The starting design is an antibody Fv modelled against a DUF3795 domain-containing protein from Thermotogae.

Target: MDWVSSLRGYCGIDCGECNAYKATVNKDNALKAKTAAKWNEQLGTNMKPEELTCLGCKSNVNIRYCSECHIKACNETKGTEICSDCDSYPCDQITDFLKHMPEVKALLDQLYDIRKRFSK

Starting design: VH: EVQLVESGGGVVQPGRSLRLSCAASEFPSIIIMRHWVRQAPGKGLEWVALIFELLNEKYYADSVKGRFTISRDNSKNTLYLQMNSLRAEDTAVYYCARSALDETRPSIGMDVWGQGTTVTVSS VL: EIVMTQSPAFMSATPGDKVNISCKASQDIKKYLNWYQQKPGEAAIFIIQEASTLQPGISPRFSGSGYGTDFTLTINNIESEDAAYYFCLQEYSGPWTFGGGTKVEIK

This is the structural model for those sequences.
């Protein structure tokens, strides 16, 4: 497994730092339960702890939200690995998706800028 | 602490091949790029090649294009430089380096370098 | 390809001196100029990002300035541990290119 690239989501979020991922890889059922309760409160969902099993949005084992994510679907259709790789970056979809996560938006901006400058 | 260790250098005749390896310890930061940089005896630094980790893209200096291939082994945290059709002017110490971002301190320079491996191409 | 010209190629300094190293780009590279320090027999160390941003763990005696084509690395109150080669690197566009280096010796 490539420890560098497989955990960075299509949207730029680090799945390796997500409590669902951590609980899954460490077999930490207490953390799963705590995380499910927190997400249910914050997001208005009704997730059971066993539904938080996740190995990242690019894996075959992920939560239902990942299968419904339009950012993931867009990248898979275009054959890109991250939104900053898209020629249309930044688009309204990713900008809106990350509007409350400025550190992730900044990461994507840096990645886009480096790639674009290098290729000139 | 991240450490990079190069290996595979040696003395070879012109026209021959060598493969350099660069082993890395595990690191929680995102790796953006990995590089090969070389330094001929008594001369300055020359960027040789890079791989964009997330973009799966590879680029080469004109002096090595078509002769050198950068690659990696996902299971071993190892970067490679395959050097074919070696010439006397390829004689140098070869360094691997990486560029990474840390969520607390973004830095896009080559922030970790190996100690280098020496390649000598002579008849 | 962007050519980076460093000057001087060599200098000798006395402890306590202020030292300036020049790096000039053959075209506008905006702020995308990084500085590296290399002591003999050692790997290079990243010291300044994007003309002026000091890297963590690097002495505040180091500073950088410049934009466009003319850049300067400054070492204030130079110490014997600062004896090294100093290289600028443009990271504006590919291929990335280093300056020729400046060897700094301390008397």
């Amino acid at each position: 497994m490539d420890w560098v690239s497989s955990l960075r989501g299509y949207c730029g979020i680090d799945c390796g730092e997500c409590n669902a991922y951590k609980a899954t890889v460490n077999k930490d059922n207490a953390l799963k339960a705590k995380t499910a309760a927190k997400w249910n409160e914050q997001l208005g969902t009704n997730m059971k702890p066993e539904e938080l099993t996740c190995l990242g949005c690019k894996s075959n084992v992920n939560i239902r939200y990942c299968s419904e994510c339009h950012i993931k679907a867009c990248n898979e259709t275009k054959g890109t690995e991250i939104c900053s790789d898209c020629d249309s970056y930044p688009c309204d979809q990713i900008t809106d998706f990350l509007k409350h996560m400025p550190e992730v938006k900044a990461l994507l901006d840096q990645l886009y800028d480096i790639r674009k400058r290098f290729s000139k | 602490e991240v450490q990079l260790v190069e290996s595979g250098g040696g003395v070879v005749q012109p026209g021959r091949s060598l493969r350099l390896s660069c082993a890395a310890s595990e690191f929680p930061s995102i790796i953006i790029m990995r590089h090969w940089v070389r330094q001929a005896p008594g001369k300055g630094l020359e960027w040789v090649a890079l791989i964009f980790e997330l973009l799966n893209e590879k680029y080469y200096a004109d002096s090595v294009k078509g002769r050198f291939t950068i690659s990696r082994d996902n299971s071993k945290n190892t970067l490679y430089l395959q050097m074919n059709s070696l010439r006397a002017e390829d004689t140098a110490v070869y360094y691997c380096a990486r560029s990474a971002l840390d969520e607390t301190r973004p830095s896009i320079g080559m922030d970790v370098w190996g100690q280098g491996t020496t390649v000598t191409v002579s008849s | 390809e962007i050519v980076m010209t460093q000057s001087p190629a060599f200098m000798s300094a006395t402890p306590g001196d202020k030292v300036n190293i020049s790096c000039k780009a053959s075209q506008d590279i905006k702020k995308y100029l990084n500085w590296y320090q290399q002591k003999p027999g050692e790997a290079a160390i990243f010291i300044i990002q994007e003309a002026s941003t000091l890297q963590p763990g690097i002495s505040p005696r180091f500073s950088g300035s410049g934009y466009g084509t003319d850049f300067t690395l400054t070492i204030n109150n130079i110490e014997s541990e600062d004896a090294a080669y100093y290289f600028c690197l443009q990271e504006y566009s590919g291929p990335w290119t280093f300056g020729g280096g400046t060897k700094v010796e301390i008397k």

All structures and binding outcomes here are predictions, with no experimental measurements behind them. Binder residues carry H: for the heavy chain or L: for the light chain, and target residues have no prefix. Numbering is sequential along each chain.

The binder sits along the target helix bearing L107, L111, I114, R115 and R117. H:L101 meets L107, H:I32 meets L111, and H:M33, H:F52 and H:I108 gather around I114. Just beyond the helix, F118 rests among H:W47, H:L50, H:F52, H:Y59 and L:W96. H:E57 forms a salt bridge with R115, while L:Y32 and L:Y92 lie against R117.

## Candidate 1

What happens with H:F52Y in CDR-H2 and H:L101N in CDR-H3?

Computed binding goes down, so the starting design remains the reference. Both substitutions add polarity where the original residues meet hydrophobic side chains, I114 and F118 for H:F52 and L107 for H:L101. That mismatch is a plausible cause, but the candidate cannot be placed reliably enough to read its contacts.

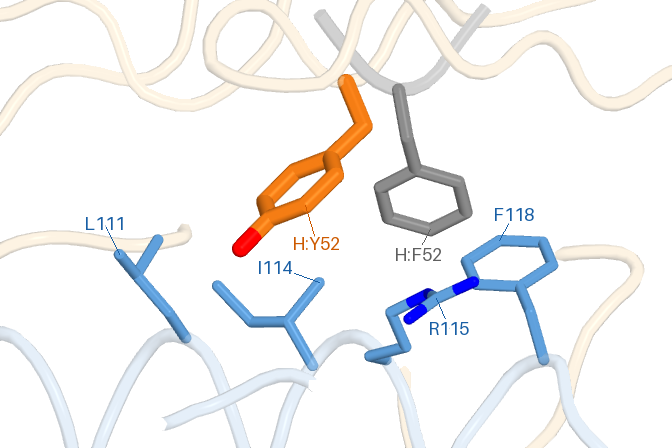
H:F52Y near L111, I114, R115 and F118, with the old side chain gray, the new one orange and target residues blue. These views use one predicted model apiece and draw its polar contacts as dashes; the discussion ignores those that don't recur across predictions.

## Candidate 2

How does the design respond to H:M33I in CDR-H1 and L:S93T in CDR-L3?

The pair is expected to enhance affinity, and it becomes the reference. Whereas L:S93 only grazes R117 and F118, threonine hydrogen-bonds to the R117 backbone. That bond may outweigh the loss of two contacts, H:M33 with I114 and H:F52 with F118, though neither substitution is tested alone.

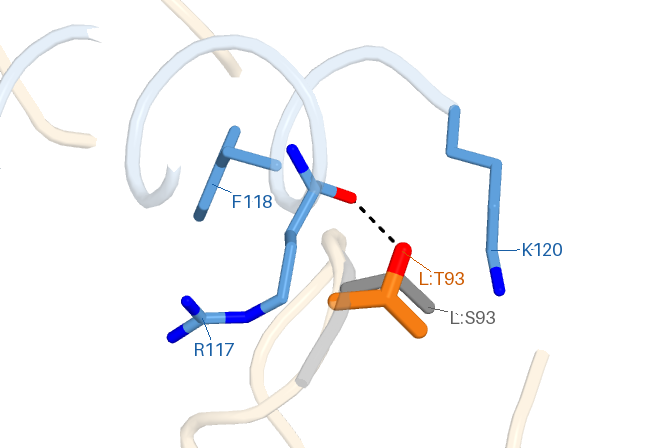
L:S93T beside R117, F118 and K120.

## Candidate 3

What follows from H:R105Q in CDR-H3 with L:E91Y in CDR-L3?

The modelled interaction gets weaker, and the reference stands. Neither residue at H:105 holds a stable target contact. L:Y91 leans on R117, but the hydrogen bonds to R117 from L:91 and L:T93 disappear. The bulky ring may disturb this polar network more than new contacts elsewhere can repay.

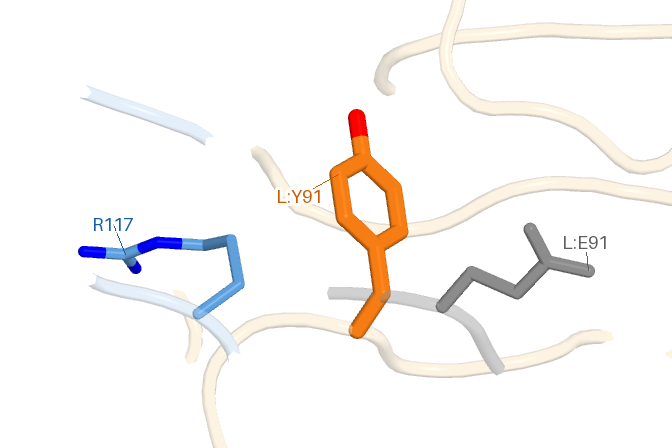
L:E91Y next to R117.

## Candidate 4

Where do H:F27Y in CDR-H1 and H:L101P in CDR-H3 lead?

They are predicted to diminish binding and are dropped. H:Y27 lacks the phenylalanine's contact with W3, while H:P101 settles against Q110, which leucine only brushes. The whole binder shifts, separating H:I31 from R8, H:L54 from I82 and H:L55 from D85. Proline's constrained backbone could be responsible, but so could the loss at W3.

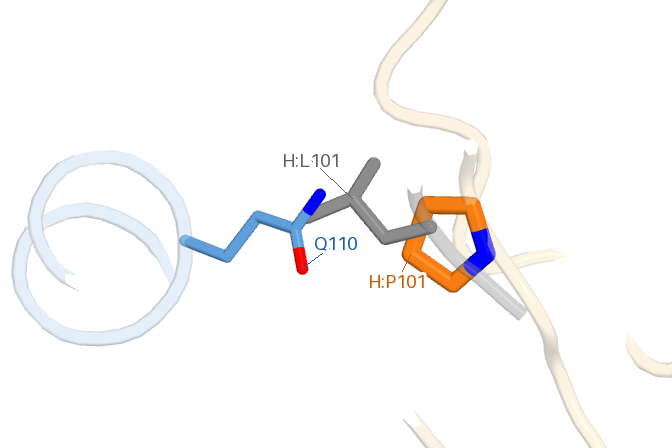
H:L101P near Q110, with the old binder superimposed on the new pose.

## Candidate 5

What is the effect of H:F52L in CDR-H2 plus H:D102T in CDR-H3?

The combination is expected to reduce affinity, so it is not kept. H:F52 spans L111, I114 and R115, whereas leucine retains only I114, suggesting that the broad ring covers this helix face better. H:T102 also gives up the aspartate's faint contacts with R8 and L107, and packing against W3 is lost elsewhere.

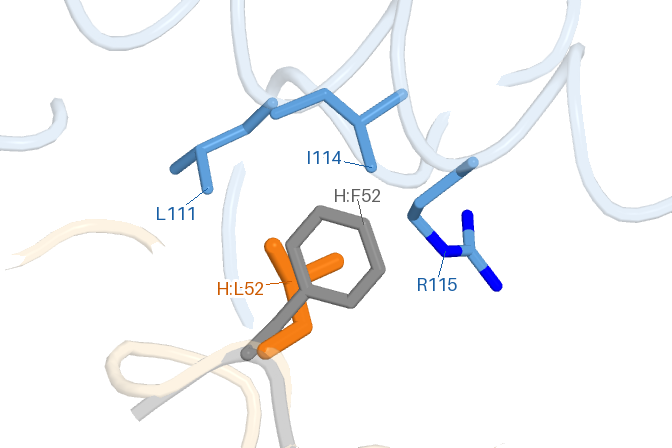
H:F52L against L111, I114 and R115, with the old binder overlaid on the new pose.

## Candidate 6

How do H:L54F in CDR-H2 and L:T93D in CDR-L3 fare?

Computed binding falls, leaving the reference in place. H:F54 keeps the leucine's contacts with R8 and I82 and adds S5. L:D93 trades the hydrogen bond to the R117 backbone for a salt bridge with K120. These contacts do not clearly explain the decline, although a salt bridge at the target's very end may be a poor replacement for that bond.

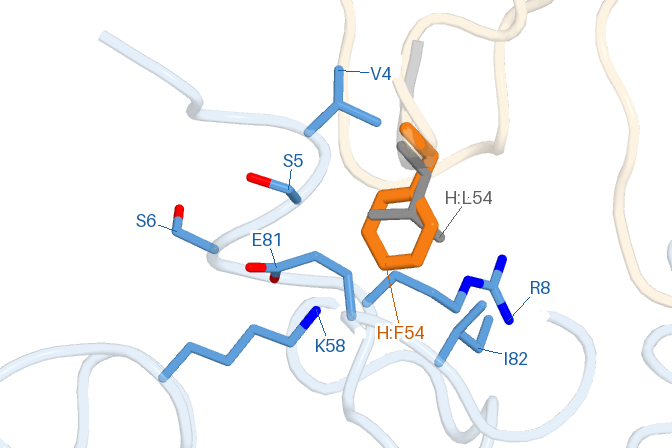
H:L54F among target residues including S5, R8, E81 and I82.

## Candidate 7

What comes of H:P106M in CDR-H3 together with L:E91D in CDR-L3?

The result is a weaker modelled interaction, and both are discarded. The backbone hydrogen bond from H:106 moves from Q110 to R117. L:D91 preserves its own backbone bond to R117, but neighbouring L:Y92 loses hold of that arginine, and the salt bridge between H:E103 and R8 breaks. Removing proline may let CDR-H3 rearrange unfavourably.

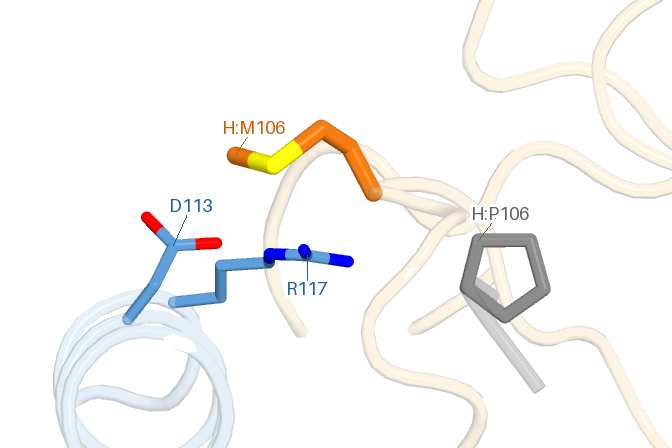
H:P106M near D113 and R117, with the old binder laid over the new pose.

## Candidate 8

What does L:G94S in CDR-L3 do on its own?

Predicted binding is about the same, and the reference keeps glycine. Serine only skims R117 and F118, without the glycine's main-chain hydrogen bond to F118, and some heavy-chain packing goes too. New hydrogen bonds from L:Y32 to D113 and from L:Y92 to K120 may balance the losses.

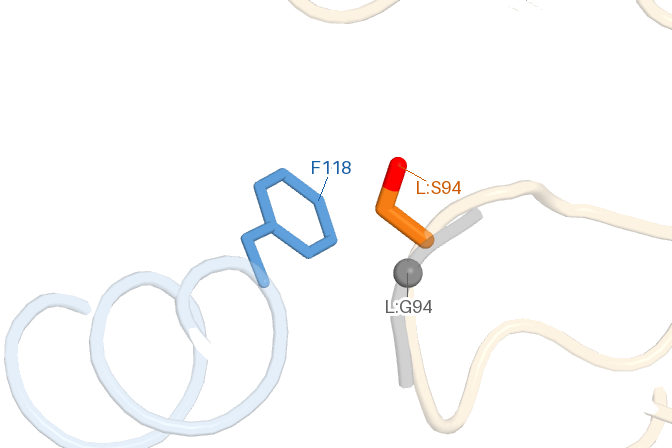
L:G94S beside F118.

## Candidate 9

What if H:Y59G in CDR-H2 is paired with L:Y32F in CDR-L1?

Computed binding drops sharply, and the pair is rejected. In the reference, H:Y59 lies against F118 and S119, and L:Y32 against R117. The candidate has no trustworthy modelled placement, so its contacts are unknown. Deleting a whole ring beside F118 seems costlier than removing a hydroxyl, but the effects are not separated.

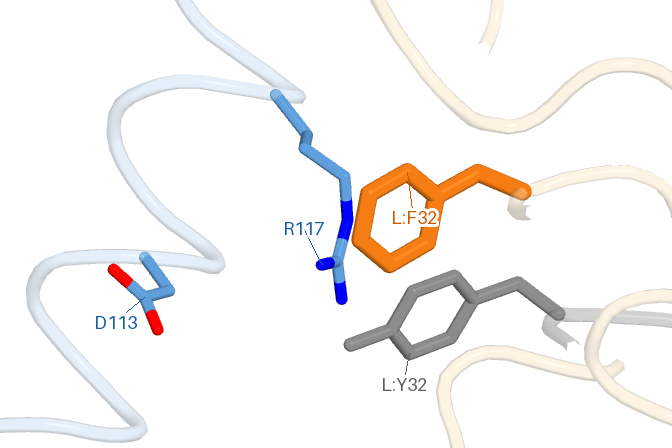
L:Y32F near D113 and R117.

## Candidate 10

How do the adjacent CDR-L3 substitutions L:Y92W and L:T93Q compare with the reference?

Expected affinity is essentially unchanged, and neither is adopted. Tryptophan reproduces the tyrosine's packing and backbone hydrogen bond with R117. Glutamine loses the threonine's bond to the R117 backbone, but L:G94 gains one, which may compensate.

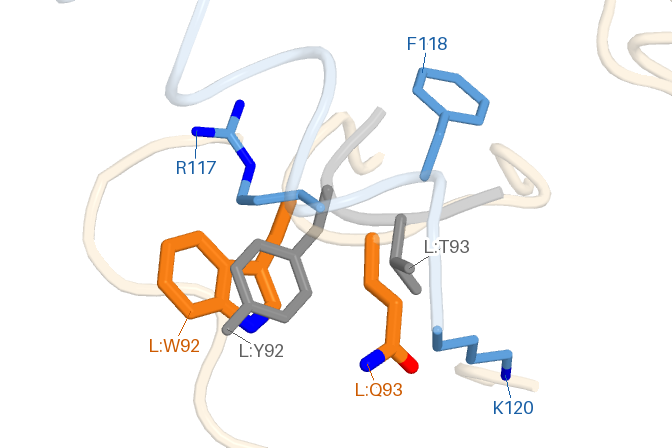
L:Y92W and L:T93Q with R117, F118 and K120.

## Candidate 11

What results from H:S107N in CDR-H3?

The modelled interaction holds roughly steady, so serine stays. It has only a glancing contact with Q110, and asparagine makes no lasting contact, consistent with a position that contributes little to the interface.

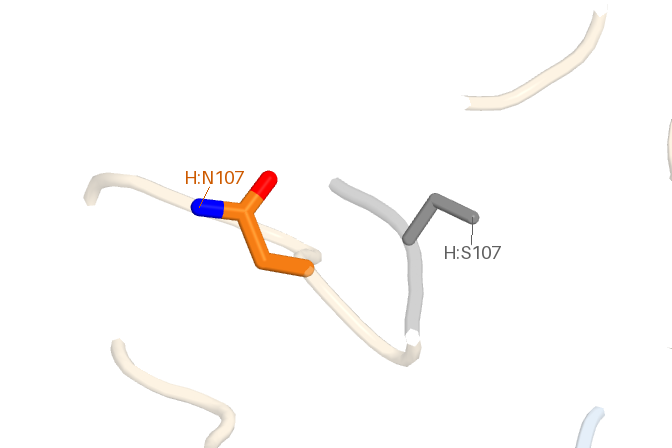
H:S107N, with no target residue close enough to be drawn.

## Candidate 12

What is the outcome of H:D102E in CDR-H3 with L:Y32L in CDR-L1?

Together they are predicted to diminish binding and are set aside. H:E102 gains a backbone hydrogen bond to Q110, but L:L32 scarcely reaches R117, where tyrosine offers a flat surface suited to arginine. The binder also moves, losing contacts with W3, R8 and I82. Both the missing ring and the displacement may contribute.

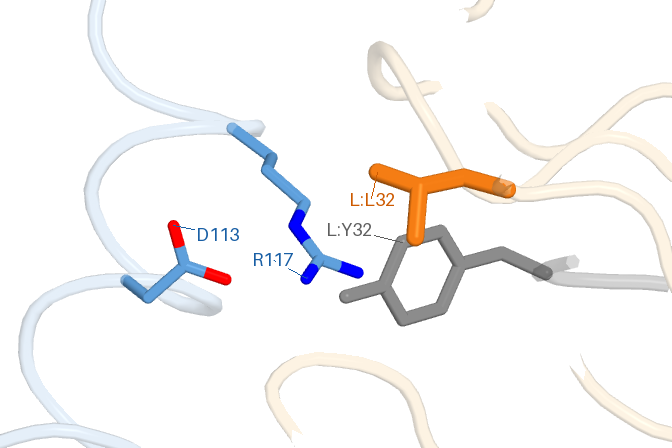
L:Y32L beside D113 and R117.

## Candidate 13

How does the design behave with H:L101V and H:D102Q, both in CDR-H3?

Expected affinity is reduced, and the reference is retained. Valine sits more firmly against L107 and Q110 than leucine does, while glutamine remains at the margin of L107. The loss of the H:P106 backbone hydrogen bond to Q110 may matter, but other bonds form, so the contacts leave the result largely unexplained.

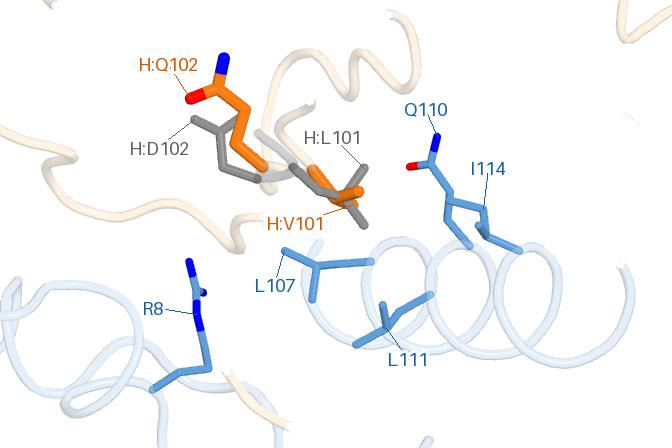
H:L101V and H:D102Q with R8, L107, Q110, L111 and I114.

## Candidate 14

What happens when H:E57L in CDR-H2 joins H:R105S in CDR-H3?

Computed binding goes up, and both enter the reference. H:E57 pairs with R115 but also lies near the negatively charged D85. Leucine gives up the salt bridge, removes that repulsion and rests against F118, while H:N56 gains a hydrogen bond to D85. Since H:105 has no persistent target contact before or after, H:E57L is the likelier cause, though it is not isolated.

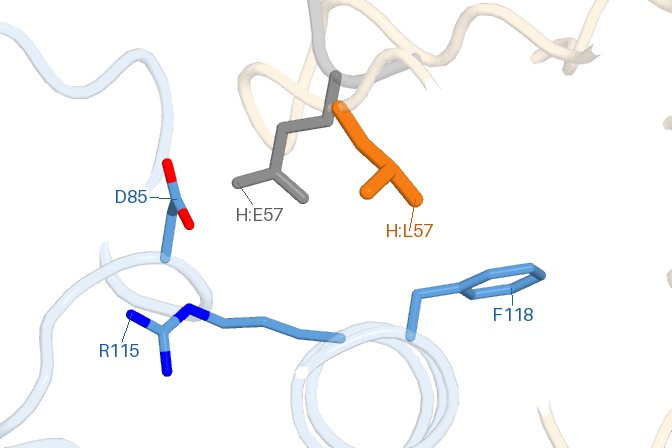
H:E57L among D85, R115 and F118.

## Candidate 15

Where do H:L54V in CDR-H2 and H:L101V in CDR-H3 take the design?

The modelled interaction gets much weaker, and neither is carried forward. H:L54 contacts E81 and I82, but the shorter valine keeps only I82. H:101 touches the target lightly with either side chain. Hydrogen bonds from H:N56 to D85 and from L:G94 to R117 also vanish. H:L101V appears in candidate 13 as well, so the shortening at H:54 may be only part of the cause.

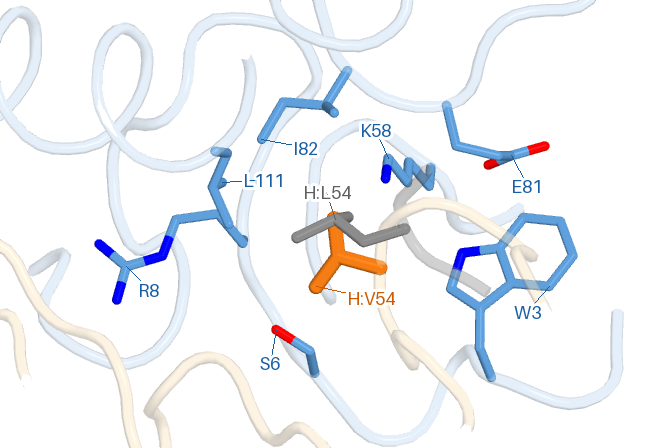
H:L54V with surrounding target residues including R8, E81, I82 and L111.

## Candidate 16

What does H:I108L in CDR-H3 do alone?

It is predicted to boost binding and joins the reference. Both isomers lie against I114, so moving the side-chain branch may simply improve the fit. Elsewhere, H:P28 gains a contact with D2 and H:I31 loses one with L107. The gain belongs to this substitution, although the contacts do not establish why.

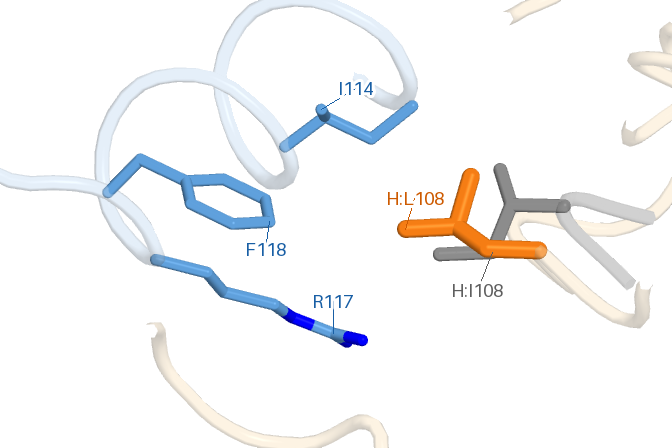
H:I108L near I114, R117 and F118.

## What the target favors

Candidate 16 is the best design overall, with computed binding far above that of the start. It carries H:M33I, H:E57L, H:R105S, H:I108L and L:S93T.

Final design: VH: EVQLVESGGGVVQPGRSLRLSCAASEFPSIIIIRHWVRQAPGKGLEWVALIFELLNLKYYADSVKGRFTISRDNSKNTLYLQMNSLRAEDTAVYYCARSALDETSPSLGMDVWGQGTTVTVSS VL: EIVMTQSPAFMSATPGDKVNISCKASQDIKKYLNWYQQKPGEAAIFIIQEASTLQPGISPRFSGSGYGTDFTLTINNIESEDAAYYFCLQEYTGPWTFGGGTKVEIK

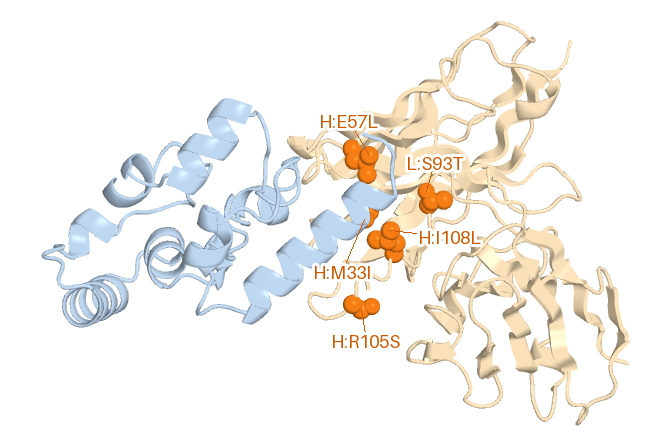
The final complex, with the target pale blue, the binder pale orange and the side chains that differ from the start as orange spheres.

The predictions favor hydrophobic coverage of L111, I114 and F118. That means phenylalanine at H:52, leucines at H:55 and H:108, and a pocket for F118 made of H:L50, H:L57, H:Y59 and L:W96. At H:57, a nonpolar side chain appears preferable to an acid near D85, even at the price of a salt bridge. Beside I82, designs with leucine at H:54 fare better than those with valine or phenylalanine.

Around R117, the models favor tyrosine at L:32 and hydrogen bonds from CDR-L3 to the target backbone, supplied by L:T93 and L:G94. Near the target's N terminus, the final model pairs opposite charges: H:E103 with R8, and H:R34 and H:R72 with D2.

The predictions argue against removing the rings at H:52, H:59 or L:32, adding polarity against the hydrophobic helix face, or replacing H:L101, H:D102, H:P106 or L:E91. These cautions all come from paired substitutions, so each is tentative. The clearest single preference is for leucine over isoleucine at H:108, against I114.